# Designing a minibinder against Pam3 gp18

The surface to be covered is an exposed strand, flanked by a nonpolar patch and polar loops, on the cyanophage baseplate Pam3 plug gp18 domain-containing protein. All effects on binding described here, like the structures, are computed, not measured.

Target sequence: MITIPLLAGSENAHQQFSMQLDNNYIDFVINYVSYLEQPAWTVDLYRDGTPLIYGAMLEPNANIIGGYQLGIGSMVFIGEEVTLDNLGIDNSLNWTP

Starting binder, 88 residues: RRLVVYPSEEGLDEDVVGPVLFVVVDDDDDPEWAMFFEIPITREQMLAVAEQIAAQFEGVDVVIDPDPEEMERQRERLEEMLERLRSR

The predicted pose of the binder on its target:
């Protein structure tokens, strides 16, 4: 199990990183979205420039890649509901193969 | 193994680093795992990410290496590793 490092705060409301997950190198584009009924952090995932998922919301107990059959394992968000300032602090995004 | 962190000098001011390469290397300095943070972050945030990574690789020492030539050499090795993964 690997915890995806996430940075909170308005200065990181858009963050991008690439990370090795087993035999895959996955690009993450993460954005804070404030215009919805409640605050959201969304995740886009790419492999070799090909989108895997688009606009997945980080919600407690959700597998953000569940139901897509991507073959890269699962990514489950656990902990407190997101705010602008608590991402990766009161919660975590955990990957398992 | 060691976690080597390569901050880029392309940061916007003294407290901000540019893109940062995080690499776990074996005793021969060959990459075993990598993360590349693509946009500028603060040095404090870089260290926080490094601590999170190191906690996951039990017994890993963290080294900050601001050498841009060594960063580029490791990026080349990483690209070779990724090419092998893609060609499976």
């Amino acid at each position: 199990m690997i915890t995806i490092p996430l940075l909170a705060g308005s200065e990181n409301a858009h963050q991008q990183f690439s990370m090795q997950l087993d035999n895959n190198y996955i690009d993450f584009v993460i954005n804070y979205v404030s215009y919805l009924e409640q605050p959201a952090w969304t995740v886009d995932l790419y492999r070799d420039g090909t989108p895997l998922i688009y606009g997945a919301m980080l919600e407690p107990n959700a597998n953000i890649i569940g139901g897509y059959q991507l073959g890269i394992g699962s990514m489950v968000f656990i902990g407190e509901e997101v705010t602008l300032d608590n991402l990766g602090i009161d919660n975590s995004l955990n990957w398992t193969p | 193994r060691r976690l080597v962190v390569y901050p880029s000098e392309e940061g916007l001011d003294e407290d901000v680093v540019g893109p940062v390469l995080f690499v776990v290397v074996d005793d021969d300095d060959d990459p075993e795992w990598a993360m590349f943070f693509e946009i500028p972050i603060t040095r404090e945030q870089m260290l926080a990410v490094a601590e999170q990574i190191a906690a996951q690789f039990e017994g890993v020492d963290v080294v900050i290496d601001p050498d841009p030539e060594e960063m580029e050499r490791q990026r080349e090795r990483l690209e070779e590793m990724l090419e092998r993964l893609r060609s499976r």

The binder's third strand pairs with the target's backbone at Gln16, Ser18 and Gln20. Its second helix covers the target's N-terminal stretch, while its third reaches target Asn23, Tyr25 and Asp48. Each round makes swaps in the current lead, initially this design, and is compared with it. Swaps carry forward only when a new lead is declared.

## Round 1

Binder Phe37, on the pairing strand, rests against target Leu7 and Phe17. What does p.Phe37Trp do?

Prediction: The variant binds better in the model and becomes the current lead. Tryptophan keeps both partners and adds target Gln15, so its larger ring probably covers this patch more fully.

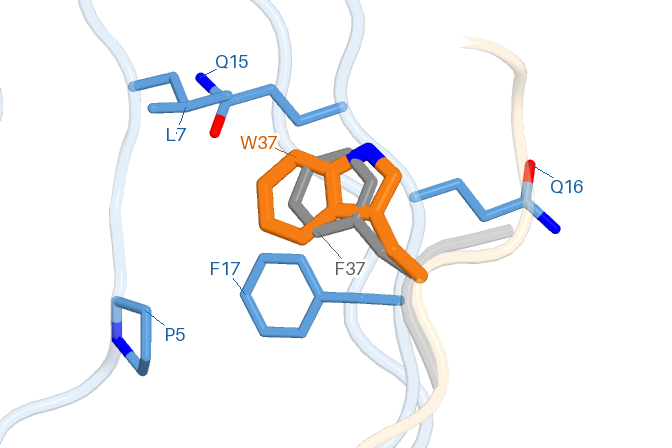
The p.Phe37Trp swap near target Leu7, Gln15 and Phe17, with the old side chain gray, the new one orange and target residues blue. These views use one predicted model apiece and draw its polar contacts as dashes; some don't hold up in repeat predictions, and the text doesn't count them.

## Round 2

Earlier on that strand, binder Glu32 only grazes target Gln20. Does removing its charge with p.Glu32Gln matter?

Prediction: Modelled binding is essentially unchanged. Glutamine stays just as peripheral.

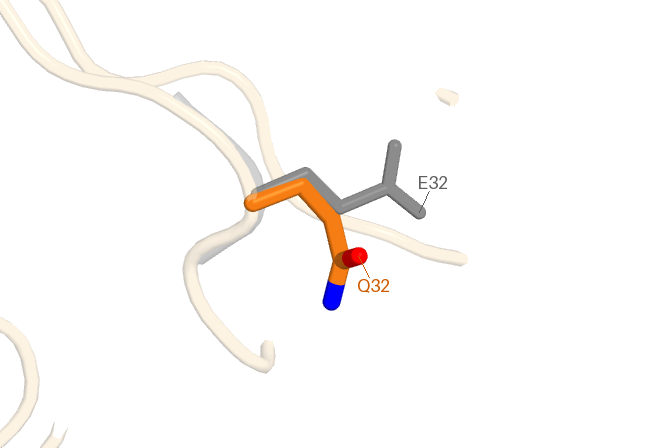
The p.Glu32Gln swap, with no target residue near enough to draw.

## Round 3

Binder Phe36 makes a backbone hydrogen bond with target Ser18. What follows from p.Phe36Tyr?

Prediction: The variant is predicted to bind about as well. The backbone bond persists, and the added hydroxyl finds no target partner.

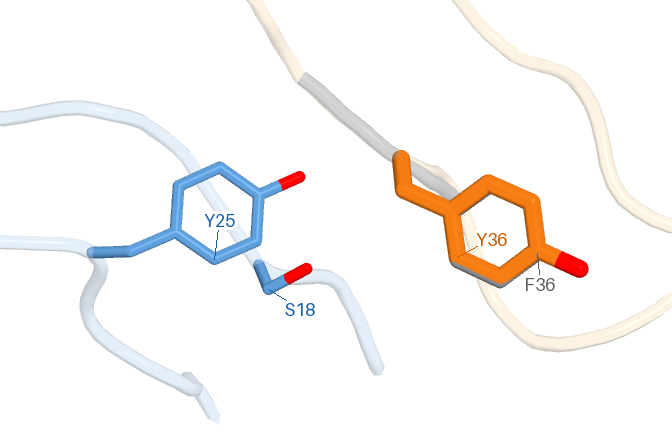
The p.Phe36Tyr swap beside target Ser18 and Tyr25.

## Round 4

Binder Glu32 skirts target Gln20, and Met35 nestles against target Pro5, Phe17 and Met19. On the second helix, Gln45 touches target Leu7 and hydrogen-bonds to Glu11 and Asn12. How does p.Glu32Ser/p.Met35Thr/p.Gln45Met fare?

Prediction: It is predicted to bind far worse. Ser32 remains marginal. Thr35 bonds to target Ser18's backbone but leaves Pro5 and Phe17, while Met45 cannot keep glutamine's hydrogen bonds. Either loss could be responsible.

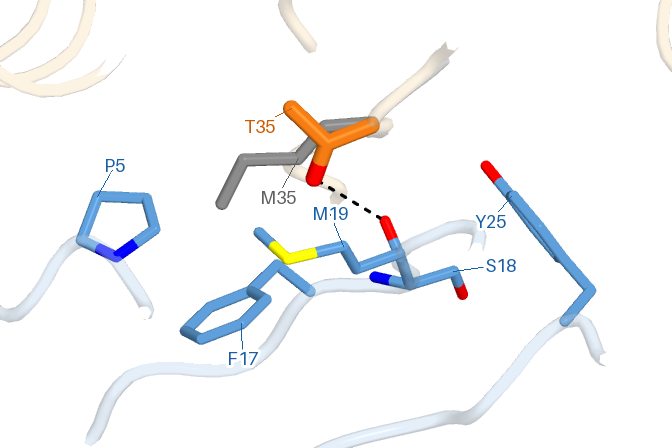
The p.Met35Thr swap among target Pro5, Phe17, Ser18 and Met19.

## Round 5

Binder Trp33 lies against target Met19 and bonds to Gln20's backbone, while Phe36 pairs with target Ser18. Just past the strand, Glu38 hydrogen-bonds to target Gln16 and Ser18, near the like-charged Asp27. What about p.Trp33Ile/p.Phe36Met/p.Glu38Arg?

Prediction: Computed binding holds steady. Ile33 shifts to target Ile2, Met36 keeps the pairing, and Arg38 forms a salt bridge with target Asp27. The third helix loses several contacts, so gains and losses may cancel.

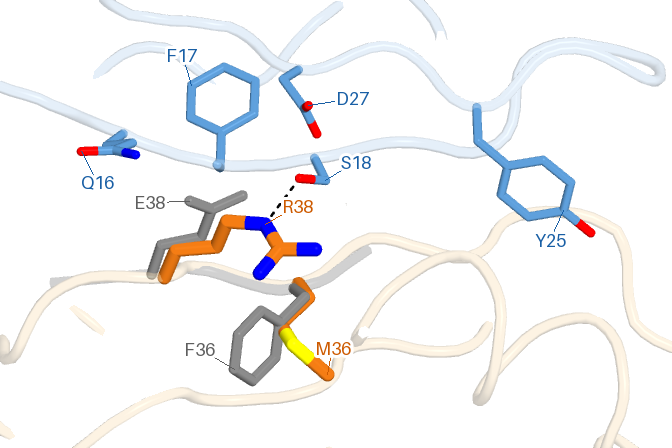
The p.Phe36Met/p.Glu38Arg swaps near target Gln16, Ser18 and Asp27.

## Round 6

Binder Glu32 and the loop residue Ile41 lightly brush target Gln20 and Leu7, respectively. What happens with p.Glu32Met/p.Ile41Lys?

Prediction: The pair is predicted to weaken binding sharply. Met32 stays peripheral, while Lys41 meets target Leu7 and bonds to Asn12. Binder Trp37 and Glu38 lose contacts, perhaps disturbed by the lysine, but neither swap is isolated.

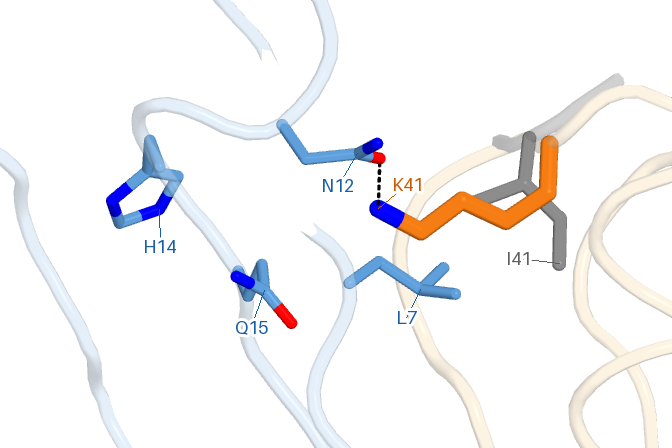
The p.Ile41Lys swap near target Leu7 and Asn12.

## Round 7

Binder Trp33 covers target Met19 and bonds to Gln20's backbone. What does p.Trp33Ser alone do?

Prediction: Binding becomes far less likely, by the model, which cannot place the binder reliably. Serine probably offers too little nonpolar surface, a reading consistent with isoleucine's acceptance in round 5.

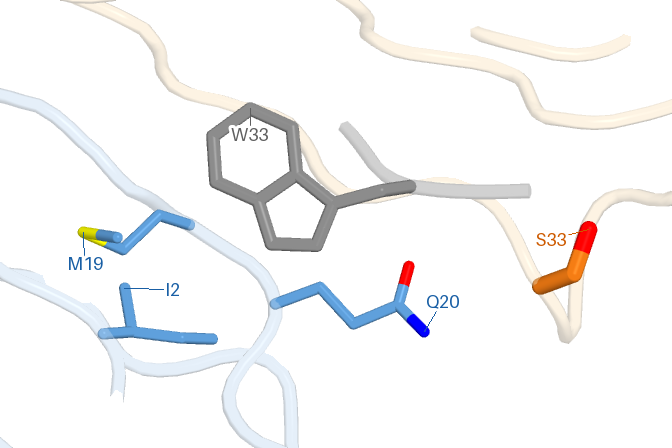
The p.Trp33Ser variant overlaid on the earlier design's pose, near target Ile2, Met19 and Gln20.

## Round 8

Binder Trp33 and Met35 share target Met19, and Met35 also reaches target Pro5 and Phe17. Where does p.Trp33Asp/p.Met35Leu leave binding?

Prediction: The variant is predicted to bind worse. Leu35 keeps methionine's partners, whereas Asp33 only skims target Ile2 and Gln20. Losing nonpolar bulk at 33 is the likelier cause.

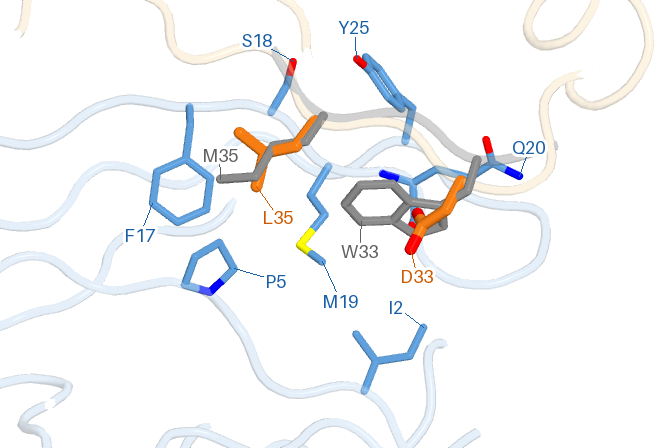
The p.Trp33Asp/p.Met35Leu swaps near target Ile2, Pro5, Phe17 and Met19.

## Round 9

On the binder's third helix, Leu85 leans on target Asn23. What comes of p.Leu85Ala?

Prediction: No real change in binding is predicted. Alanine hardly reaches target Asn23, suggesting that this contact contributes little.

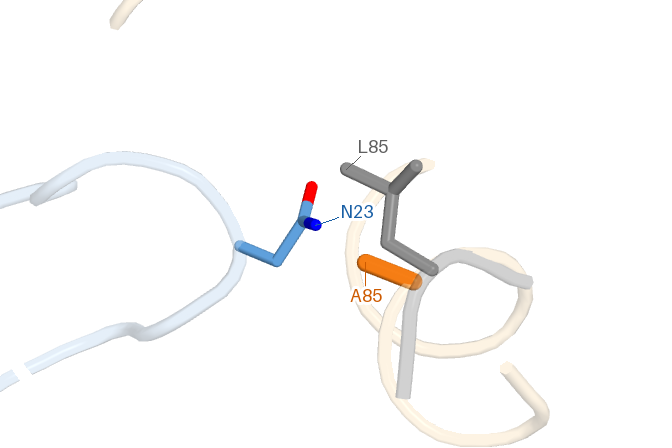
The p.Leu85Ala swap beside target Asn23.

## Round 10

Binder Glu38 bonds to target Gln16 and Ser18 near Asp27, and Leu82 touches target Tyr25. How does p.Glu38Lys/p.Leu82Val compare?

Prediction: The model finds binding about equally likely. Val82 still meets target Tyr25. Lys38 gains a salt bridge to target Asp27 but gives up glutamate's side-chain hydrogen bonds, possibly an even trade.

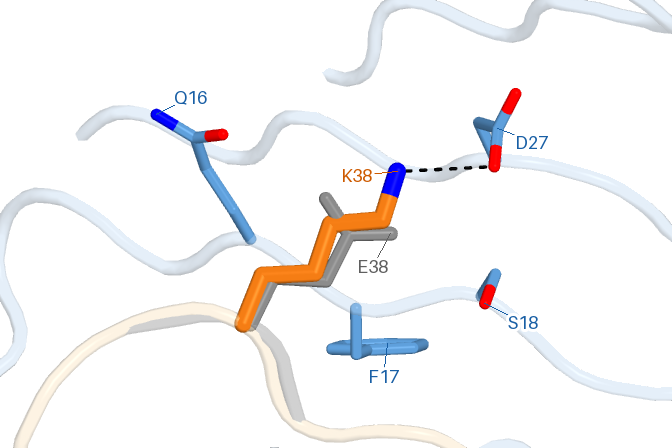
The p.Glu38Lys swap near target Gln16, Ser18 and Asp27.

## Round 11

Binder Met35 sits against target Pro5, Phe17 and Met19, Phe36 pairs with target Ser18, and Glu38 bonds to target Gln16 and Ser18. What does p.Met35Ile/p.Phe36Trp/p.Glu38Asp bring?

Prediction: These swaps are predicted to weaken binding. Ile35 and Trp36 keep the old contacts, but the shorter Asp38 loses the side-chain hydrogen bonds without gaining a salt bridge. The third helix also leaves target Asn23 and Tyr25, so the cause is uncertain.

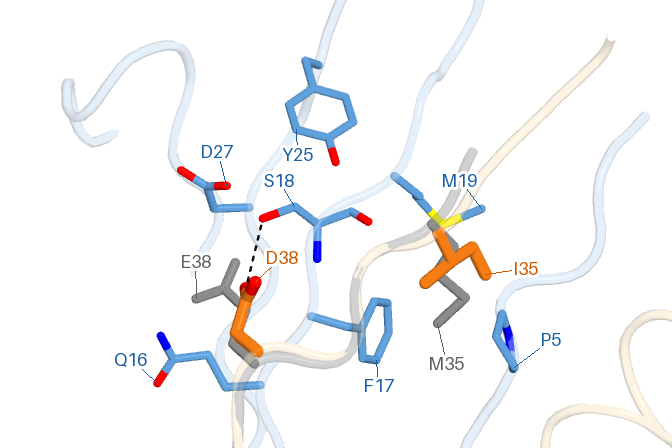
The p.Met35Ile/p.Glu38Asp swaps near target Pro5, Gln16, Phe17 and Ser18.

## Round 12

Binder Trp33 covers target Met19, and Ala34 pairs with target Gln20. On the second helix, Gln56 touches target Ile2 and bonds to Thr3's backbone. What is the effect of p.Trp33Asp/p.Ala34Ser/p.Gln56Leu?

Prediction: The variant is predicted to bind far worse, and no dependable arrangement emerges. Asp33 is again suspect, and leucine cannot make glutamine's side-chain hydrogen bond, but the blame cannot be divided.

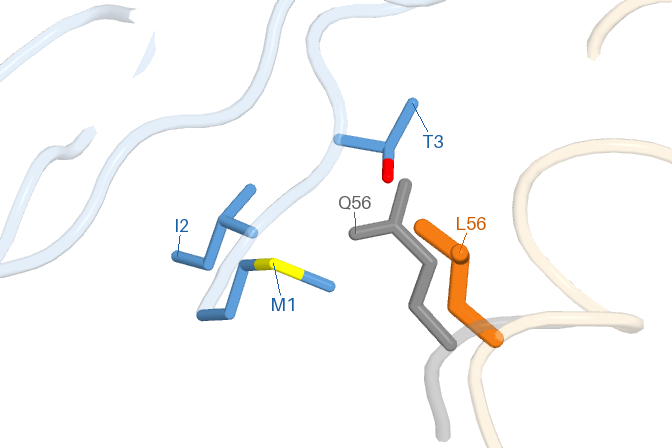
The p.Gln56Leu swap near target Met1, Ile2 and Thr3, overlaid on the earlier design's pose.

## Round 13

Binder Glu38 sits near target Asp27, its loop neighbor Ile39 touches target His14 and Gln15, and Gln56 meets target Ile2 and Thr3. How does p.Glu38Lys/p.Ile39Thr/p.Gln56Asn perform?

Prediction: The combination is predicted to strengthen binding and becomes the current lead. Lys38 bridges to target Asp27 and bonds to Ser18, Thr39 bonds to target Gln16's backbone, and Asn56 keeps the bond to target Thr3. Lys38 brought no gain in round 10, so its companions probably matter.

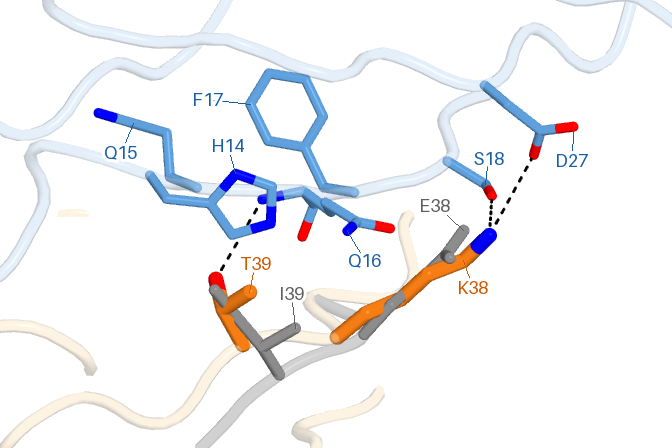
The p.Glu38Lys/p.Ile39Thr swaps near target Gln15, Gln16, Ser18 and Asp27.

## Round 14

Binder Lys38 pairs its charge with target Asp27, and Ile41 now rests on target Leu7. What does p.Lys38Arg/p.Ile41Leu change?

Prediction: Modelled binding stays level. Arg38 keeps the bond to target Ser18 but lacks the salt bridge, and Leu41 draws back from target Leu7. Neither lost contact seems essential.

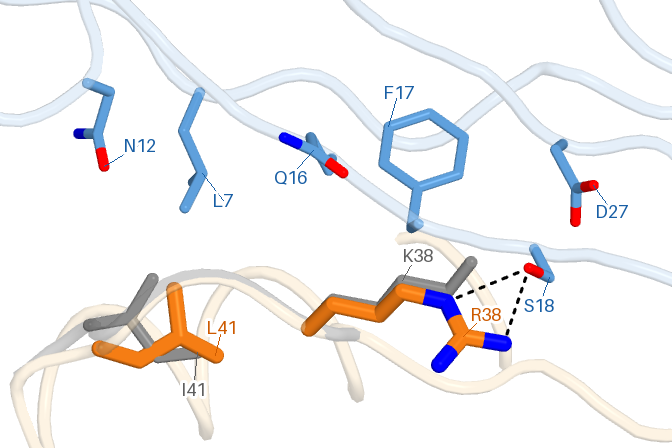
The p.Lys38Arg/p.Ile41Leu swaps near target Leu7, Ser18 and Asp27.

## Round 15

Binder Phe36 pairs with target Ser18, and Arg86, on the third helix, forms a salt bridge with target Asp48. What happens under p.Phe36Ser/p.Arg86Gln?

Prediction: The variant is predicted to bind much as before. Ser36 preserves the pairing, and both new residues contact target Tyr25. The ring and the salt bridge appear replaceable.

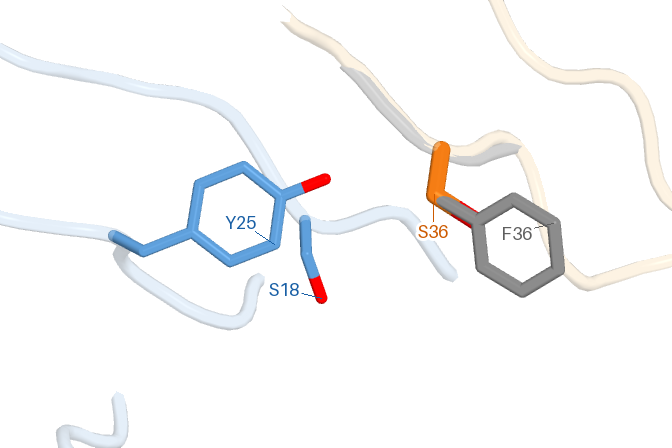
The p.Phe36Ser swap beside target Ser18 and Tyr25.

## Round 16

Binder Leu82 touches target Tyr25, while the terminal Arg88 just brushes target Asn23. Does p.Leu82Phe/p.Arg88Val shift anything?

Prediction: Computed binding is about the same. Phe82 reaches target Gln20 as well as Tyr25, and Val88 has no lasting partner. The extra reach brings no evident benefit.

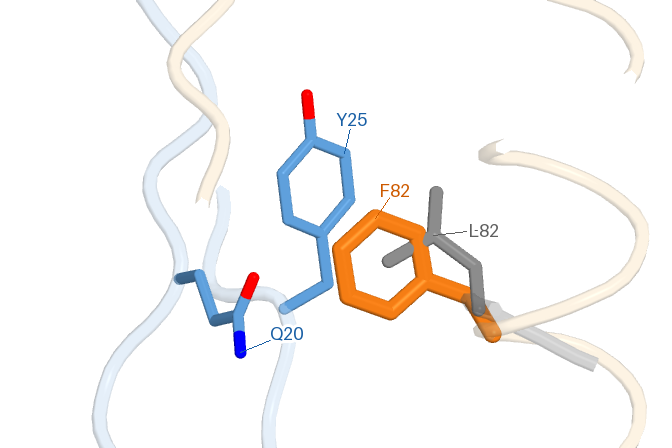
The p.Leu82Phe swap near target Gln20 and Tyr25.

## Round 17

On the third helix, binder Met81 grazes target Gln20 and Leu82 meets target Tyr25. What does p.Met81Tyr/p.Leu82Phe do?

Prediction: This variant is more likely to bind, by the model, and becomes the current lead. Tyr81 lies against target Gln20 and hydrogen-bonds to it, while Phe82 stays on target Tyr25. Round 16 points toward the tyrosine as the cause, though it may need Phe82 alongside.

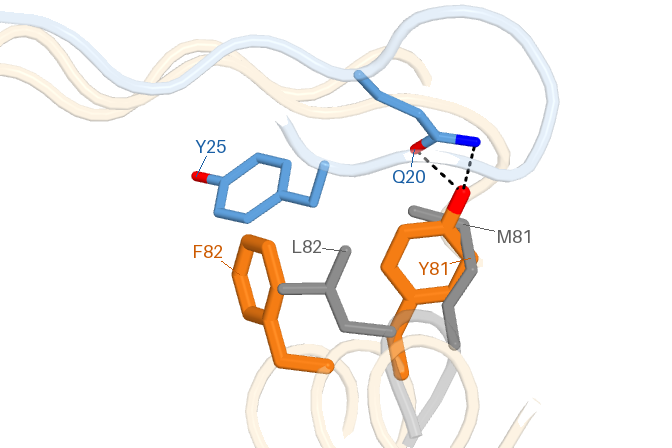
The p.Met81Tyr/p.Leu82Phe swaps near target Gln20 and Tyr25.

## Round 18

Binder Thr39 bonds to target Gln16's backbone, Gln52 on the second helix touches target Thr3 and Pro5, and Arg88 now bonds to target Asn23. How does p.Thr39Asn/p.Gln52Val/p.Arg88Tyr fare?

Prediction: The swaps leave predicted binding roughly where it was. Asn39 keeps the hydrogen bond and Val52 keeps both partners, which may explain the tie. Tyr88 makes no stable contact.

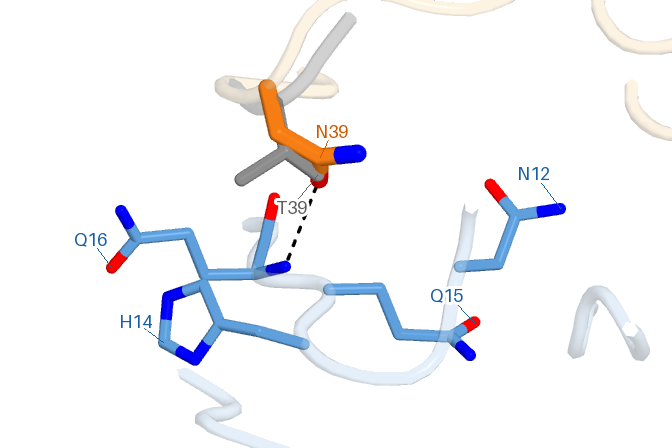
The p.Thr39Asn swap near target Gln15 and Gln16.

## What the target wants

The best design overall comes from round 17 and carries p.Phe37Trp/p.Glu38Lys/p.Ile39Thr/p.Gln56Asn/p.Met81Tyr/p.Leu82Phe. It is predicted to bind far better than the start, with a confidently modelled interface.

Final sequence: RRLVVYPSEEGLDEDVVGPVLFVVVDDDDDPEWAMFWKTPITREQMLAVAEQIAANFEGVDVVIDPDPEEMERQRERLEEYFERLRSR

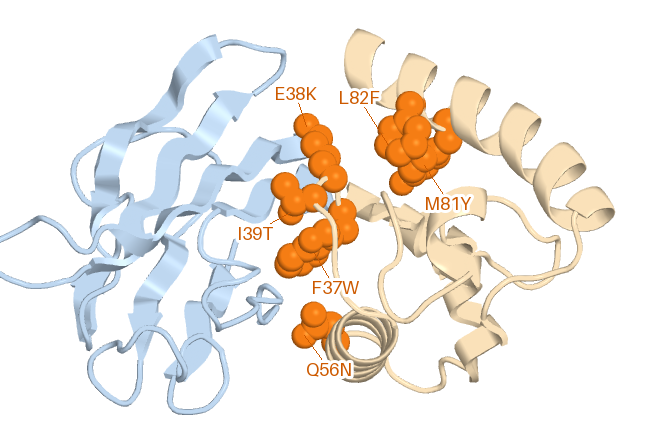
The final complex, with the target pale blue, the binder pale orange and side chains that differ from the start as orange spheres.

The predictions favor a binder strand paired with target Gln16, Ser18 and Gln20, carrying large nonpolar side chains: Trp33 over target Met19, Met35 against target Pro5, Phe17 and Met19, and Trp37 over target Leu7 and Phe17.

Around that core, they favor polar partners, with evidence from combined swaps: Lys38 near target Asp27, hydrogen bonders at binder 39 and 56 for the target's backbone, and Tyr81 on target Gln20, next to Phe82 on target Tyr25. Binder position 36 works mainly through its backbone, and 85, 86 and 88 appear tolerant.

The clearest thing to avoid is a small polar or acidic residue at binder 33. Replacing Met35, or introducing Asp38, Lys41, Met45 or Leu56, also deserves caution: each occurred only in variants predicted to bind worse, though never alone.